The target was a STAS/SEC14 domain-containing protein from Cytophagales. The site comprised its N-terminal strand, the loops and helical turn that follow, and one face of the adjacent helix.

Target sequence: MIIIRWQPSTAGLDEETLKSEIKKSLDFILVHKPQRILIDSSNFNFVIAPELQEWFDNEVFIIYPKANVKRKAFLVTSDIFAQVSLQQHINDAKHQTFESAFFDSEEQAMSWLKQEV

Starting 65-residue minibinder: SRRRRLRRLMRGIKRAEFIYTNPKGFTMKVIVTDDDSDDVFRVVLHALKLKRRNPKMKLEIFLFQ

Computed backbone of the complex, before any changes:
């Protein structure tokens, strides 16, 4: 398993830097080839713009099958969780071989990651 | 090889924690757990390579049995 915890950051993180840091996290995933991933952005204070979400769906999600990922949990703030639950269809698995879900509780995310693999 | 010898020295390491901070001060913590210490070892090698390619990055590595 890999857990990636983004540490607290102030608003104003530029998109180019965020993409660069996400790419570095992907390299850890590609090297380890974990079946289960937790992405912890629950301490992160920035709003994910639609353009960044589209980049993530098109450039990041396609990497996870190559790394043998079966399940990926996103741990987010409750505000972000409510927002992404309304957009749950955009993370559909039309091209995915792995399951992805959002949580606002680490305990629930970990239970989900462990029970169904 | 040097890599094979280092892998043997890391035998029994099942968890690694990496704390890295980019030059702008953003910090990411990566936690890797596996029953196979060879998989953990490969991630440690990658982290060291990442530090060499990015000398201004701060990297801390913690290993657990």

All structures and mutational effects described here were computed rather than measured.

In the starting model, the binder's second strand paired with the target's N-terminal strand through backbone hydrogen bonds from Thr27, Lys29, Ile31 and Thr33. Binder Phe18, Val30 and several side chains of the second helix surrounded target Phe28. Each mutant was made from, and compared with, the current lead, initially the starting design. All mutations were in the binder and were carried forward only where stated.

## Mutant 1

Phe26→Ala with Arg42→Val ranked higher and became the current lead. Alanine, early in the second strand, kept the contact with target Leu13, while helix position 42 still only grazed target Val31. Binder Gly25 and Thr27 gained backbone hydrogen bonds to target Ser9, suggesting that removing the ring let the strand settle, although neither mutation was tested alone.

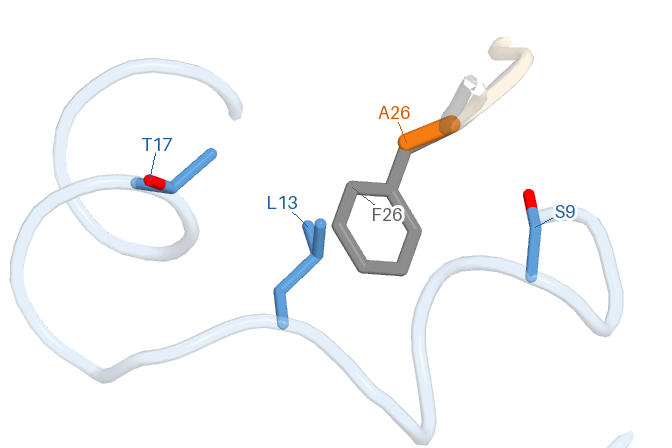
Phe26→Ala, with the old side chain in gray, the new one in orange, and target Ser9, Leu13 and Thr17 in blue. The close-ups each come from a single predicted structure, whose polar contacts are dashed; the description keeps to bonds found in a majority of the models.

## Mutant 2

Met28→Val with Lys29→Trp was strongly disfavored by the calculation, and the binder could not be placed reliably. Met28 had reached target Ile4, Trp6 and Ser25, and Lys29 had lain against target Arg5. The shorter valine may have left the methionine's space unfilled.

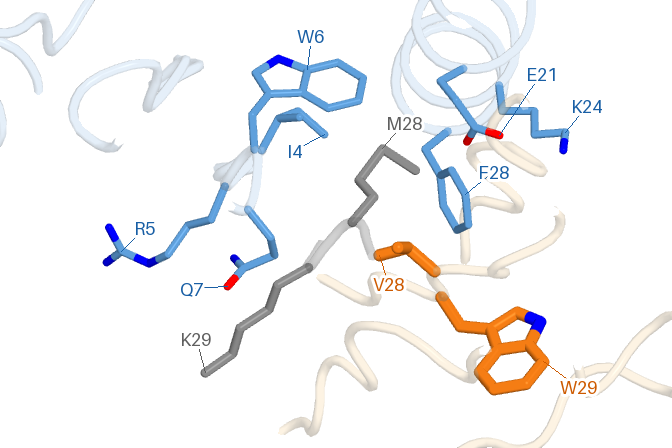
Met28→Val and Lys29→Trp, laid onto the earlier pose, near target Ile4, Arg5 and Trp6.

## Mutant 3

Phe18→Glu with Ile31→Arg ranked far lower. The binder adopted a different pose, and these strand positions lost their respective contacts with target Phe28 and Ile3. Charged side chains were probably poor partners for those nonpolar residues.

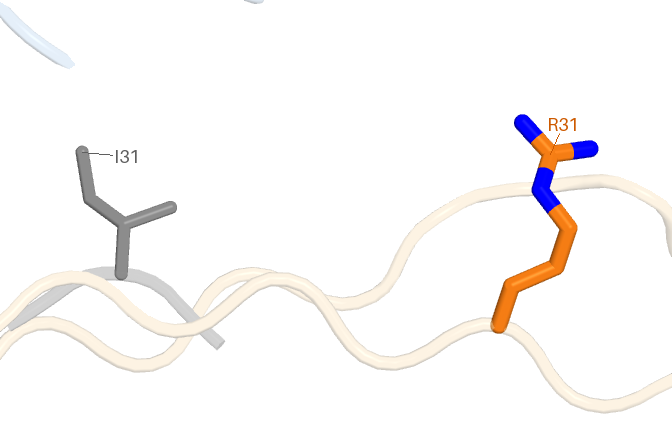
Ile31→Arg, with the old binder laid onto the new pose and no target residue near enough to draw.

## Mutant 4

Tyr20→Arg with Ala26→Ile left the ranking essentially unchanged and was not kept. In the first strand, Tyr20 had lacked a stable contact, whereas arginine formed a salt bridge with target Glu21, perhaps offset by the like charge of target Lys24 nearby. Ile26 exchanged target Leu13 for Gln7, and its backbone bonded to target Ser9 in place of Gly25's.

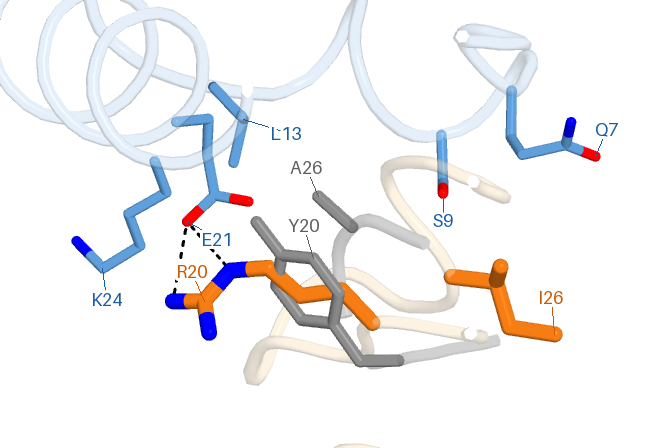
Tyr20→Arg and Ala26→Ile with target Gln7, Ser9, Leu13, Glu21 and Lys24.

## Mutant 5

Tyr20→Ala with Asn22→Tyr underperformed severely in silico and gave no dependable pose. Asn22 had hydrogen-bonded to target Glu21, an interaction that a bulky ring may have been unable to reproduce.

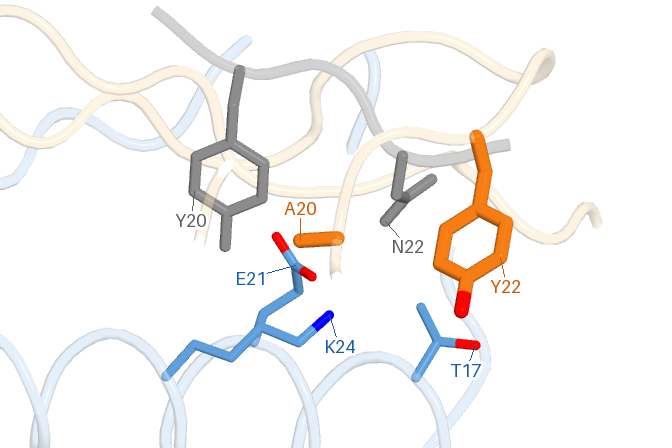
Tyr20→Ala and Asn22→Tyr with target Thr17, Glu21 and Lys24.

## Mutant 6

The calculation strongly disfavored Gly25→Pro with Ala47→Thr, leaving the binder's placement uncertain. Gly25 had made a backbone hydrogen bond to target Ser9, and helical Ala47 had touched target Phe28. Proline restricts the backbone and lacks an amide hydrogen, while threonine is branched and polar, so either could have been disruptive.

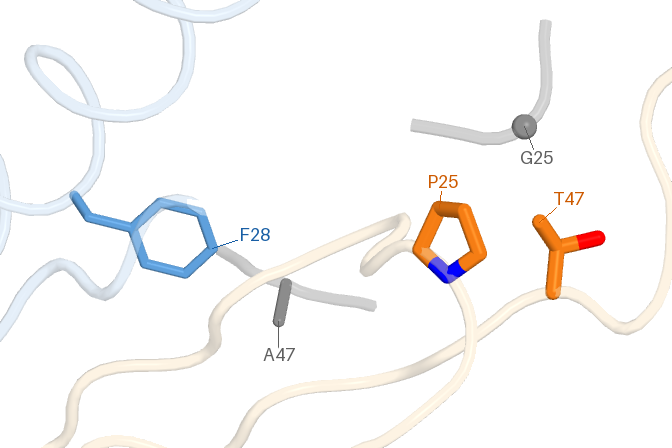
Gly25→Pro and Ala47→Thr, laid onto the earlier pose, with target Phe28.

## Mutant 7

Thr27→Tyr with Val43→His ranked much lower. The pose shifted, and the backbone at position 27 paired with target Arg5 instead of Gln7, suggesting a slipped strand register. His43 hydrogen-bonded to target His32 but gave up valine's nonpolar contact with target Phe28.

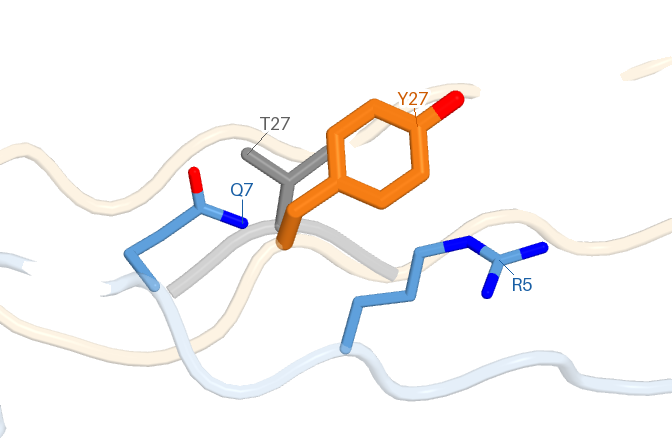
Thr27→Tyr near target Arg5 and Gln7, with the old binder laid onto the new pose.

## Mutant 8

Ile31→Thr with Thr33→Ser underperformed in silico. Both positions kept their strand pairing, and Ser33 added a backbone hydrogen bond to target His32. However, the smaller, more polar Thr31 no longer rested against target Ile3, a loss that backbone bonds may not have made up for.

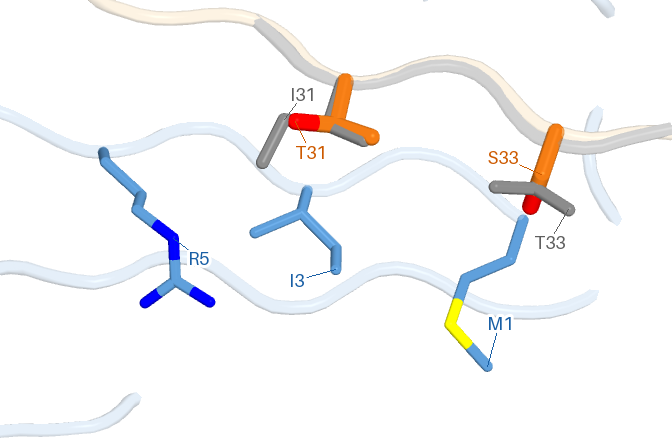
Ile31→Thr and Thr33→Ser with target Met1, Ile3 and Arg5.

## Mutant 9

Ala26→Tyr with Glu60→Tyr ranked far below the current lead. The pose shifted, position 26 left target Leu13, and both backbone bonds to target Ser9 disappeared. Position 60, in the third strand, had no persistent contact before or after, making the ring at 26 the likelier cause.

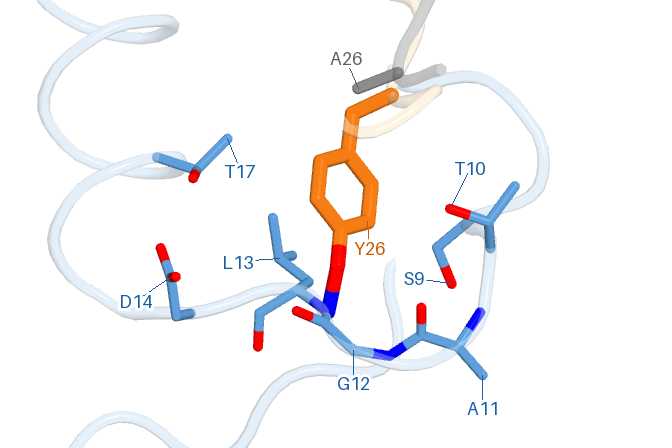
Ala26→Tyr with target Ser9 through Asp14 and Thr17.

## Mutant 10

Tyr20→Gln with Ile31→Val was heavily disfavored, and no reliable complex emerged. Valine might cover target Ile3 less well than isoleucine, but Tyr20 had held no stable contact, so the contacts did not explain so large a drop.

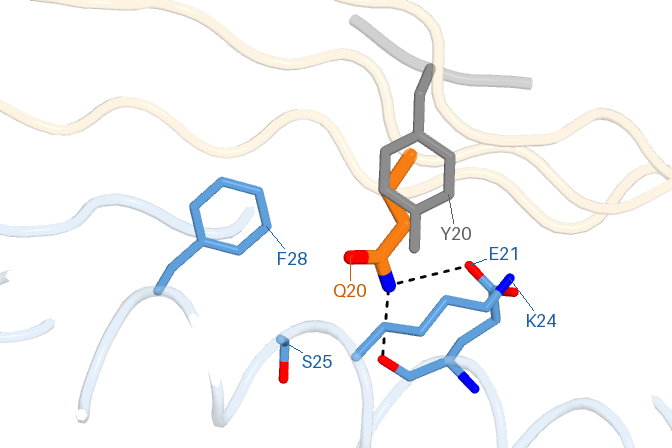
Tyr20→Gln with target Glu21, Lys24, Ser25 and Phe28.

## Mutant 11

Ile31→Met with Val32→Met greatly underperformed in silico. Strand pairing at 31 survived, but the side chains lost target Ile3 and Ile2, respectively, contacting only target Arg5 and His32. Flexible methionines presumably suited this strand less well than the β-branched originals.

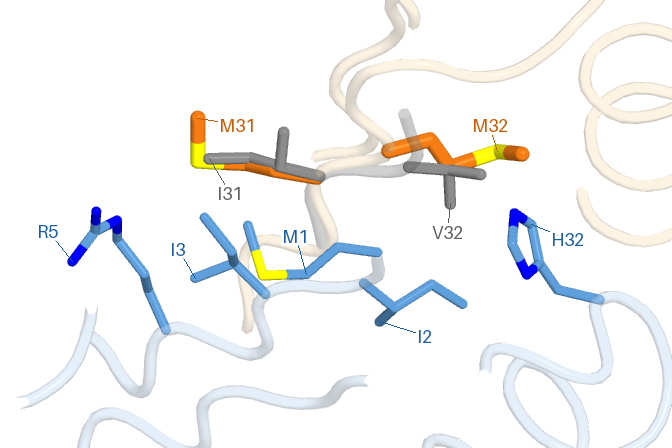
Ile31→Met and Val32→Met with target Ile2, Ile3, Arg5 and His32.

## Mutant 12

Gly25→Gln with Lys29→Phe ranked far lower, without a well-defined pose. Glycine's flexibility may have been needed for its bond to target Ser9, or a ring may have fitted poorly where lysine had met target Arg5.

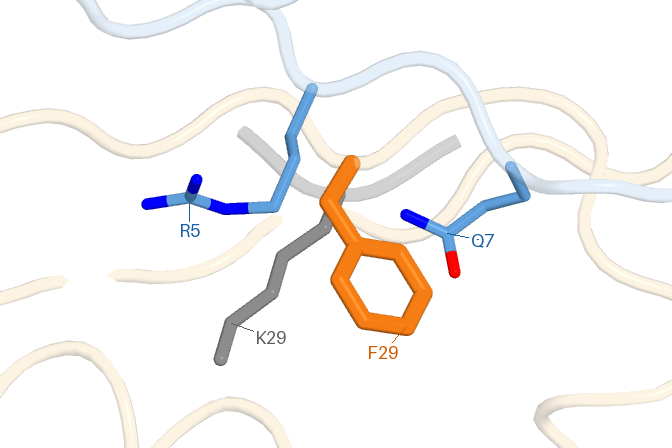
Lys29→Phe with target Arg5 and Gln7.

## Mutant 13

The calculation sharply disfavored Asn22→Asp with Ala26→Gln. At position 22, a hydrogen bond to target Glu21 gave way to a probably repulsive pairing of negative charges. Gln26 kept target Leu13 and reached target Ser9 and Thr17, but binder Gly25 and Thr27 lost their backbone bonds to that serine.

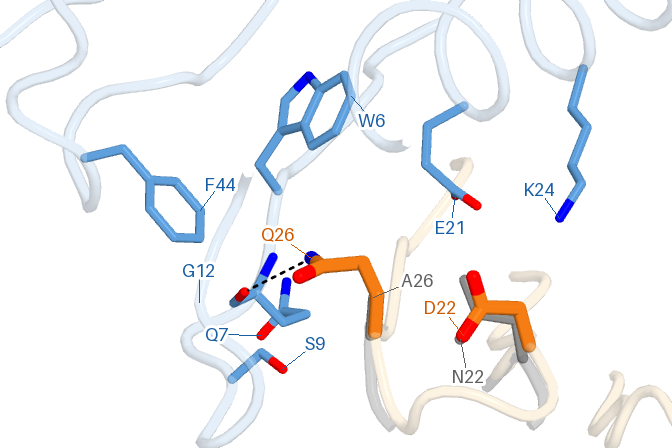
Asn22→Asp and Ala26→Gln with target residues including Ser9 and Glu21.

## Mutant 14

Ala26→Phe with Ala47→Trp ranked lower. Both rings widened their contacts, Phe26 adding target Trp6 and Glu21, and Trp47 adding target Asp27. The backbone bonds to target Ser9 were lost, however, as was binder His46's contact with target Phe28, suggesting that the bulk displaced more useful interactions.

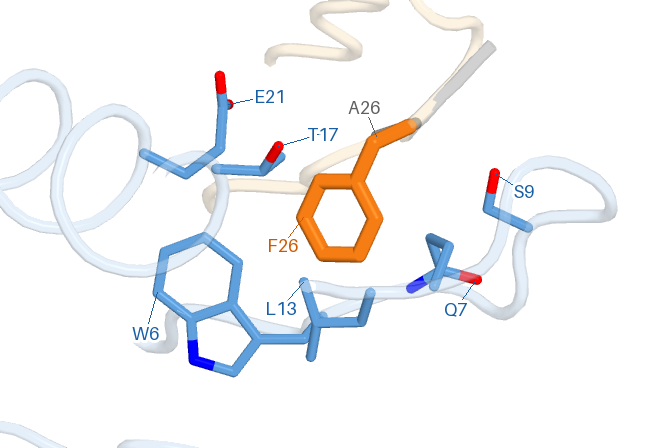
Ala26→Phe with target Trp6, Ser9, Leu13 and Glu21.

## Mutant 15

Lys29→Glu with Val30→Gln fell far below the current lead in the ranking and could not be positioned with confidence. Glutamate might have complemented target Arg5, but glutamine put a polar amide where valine had contacted target Ile4 and Phe28, plausibly disturbing that hydrophobic cluster.

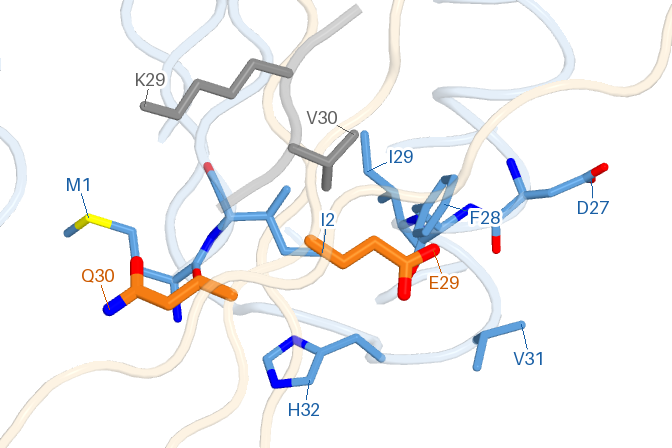
Lys29→Glu and Val30→Gln, laid onto the earlier pose, with target Ile2, Phe28 and His32.

## Mutant 16

Tyr20→Ser with His46→Tyr outperformed the current lead in silico and replaced it. On the second helix, Tyr46 preserved histidine's contacts with target Phe28 and Val31 and added packing and a hydrogen bond with target Asp27. Ser20 only brushed target Lys24, which binder Met28 now also reached. A ring with a polar tip seemed well matched to this mixed surface, although its contribution was not isolated.

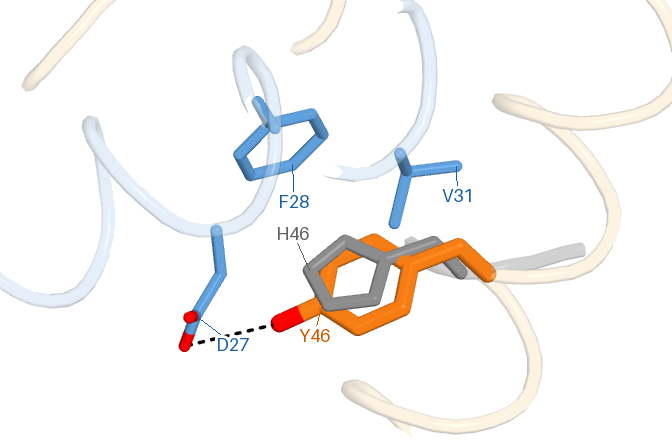
His46→Tyr with target Asp27, Phe28 and Val31.

## Mutant 17

Tyr46→Ile with Met57→Leu was strongly disfavored. Isoleucine retained target Val31 but lost Asp27 and Phe28, whereas loop position 57 remained at the fringe of target Lys24. Losing tyrosine's reach and hydroxyl was the more likely explanation.

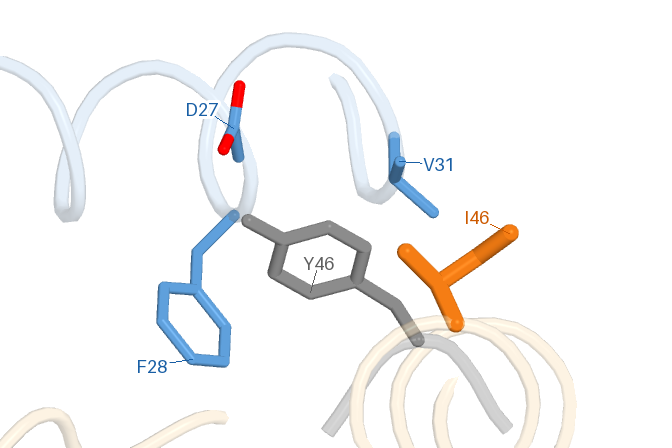
Tyr46→Ile with target Asp27, Phe28 and Val31.

## Mutant 18

Ile31→Leu with Tyr46→Arg ranked much lower. Leu31 kept target Ile3 but lost Arg5, and Arg46 formed a salt bridge with target Asp27 but lost Phe28. Binder Ala26 also left target Leu13. The new charge pair apparently could not compensate for the missing packing.

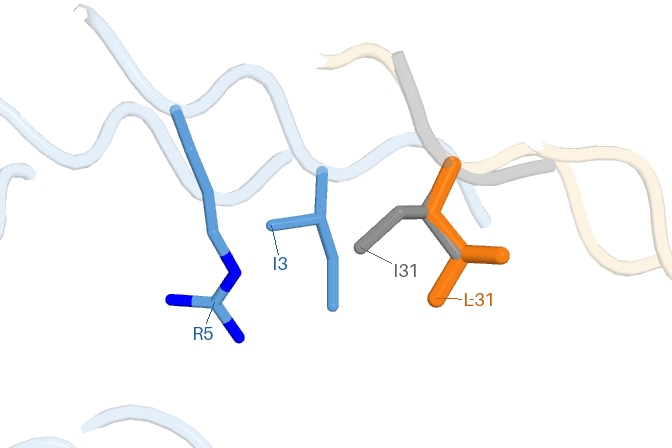
Ile31→Leu with target Ile3 and Arg5.

## Final design and interface preferences

Mutant 16 was the best design, carrying Tyr20→Ser, Phe26→Ala, Arg42→Val and His46→Tyr. It ranked far higher than the starting design, and its interface was predicted with confidence.

Final sequence: SRRRRLRRLMRGIKRAEFISTNPKGATMKVIVTDDDSDDVFVVVLYALKLKRRNPKMKLEIFLFQ

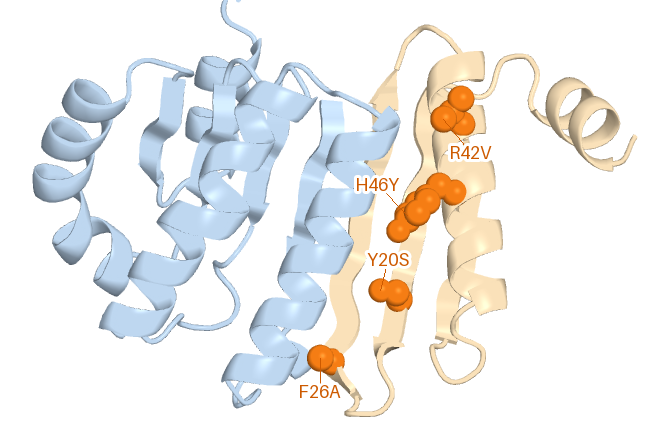
The final complex, with the target in pale blue, the binder in pale orange, and side chains that differ from the start as orange spheres.

Because mutations came in pairs, preferences at single positions remained inferences. The predictions favored a binder strand paired in register, with Thr27, Lys29, Ile31 and Thr33 opposite target Gln7, Arg5, Ile3 and Met1. Along it, they favored a long nonpolar methionine at 28 and the β-branched hydrophobic run Val30, Ile31 and Val32. Small Gly25 and Ala26 accompanied backbone bonding to target Ser9, although isoleucine at 26 was tolerated in one pairing.

Against the target helix, the predictions favored enclosing Phe28 with binder Phe18, Val30, Val43, Tyr46 and Leu50. Neutral hydrogen-bonding side chains, binder Tyr46 and Asn22, suited target Asp27 and Glu21. Disfavored designs placed charged or polar groups at nonpolar contacts, aromatic rings at binder positions 26, 27 or 29, or an acid beside target Glu21, or they replaced binder Gly25, Ile31 or Tyr46.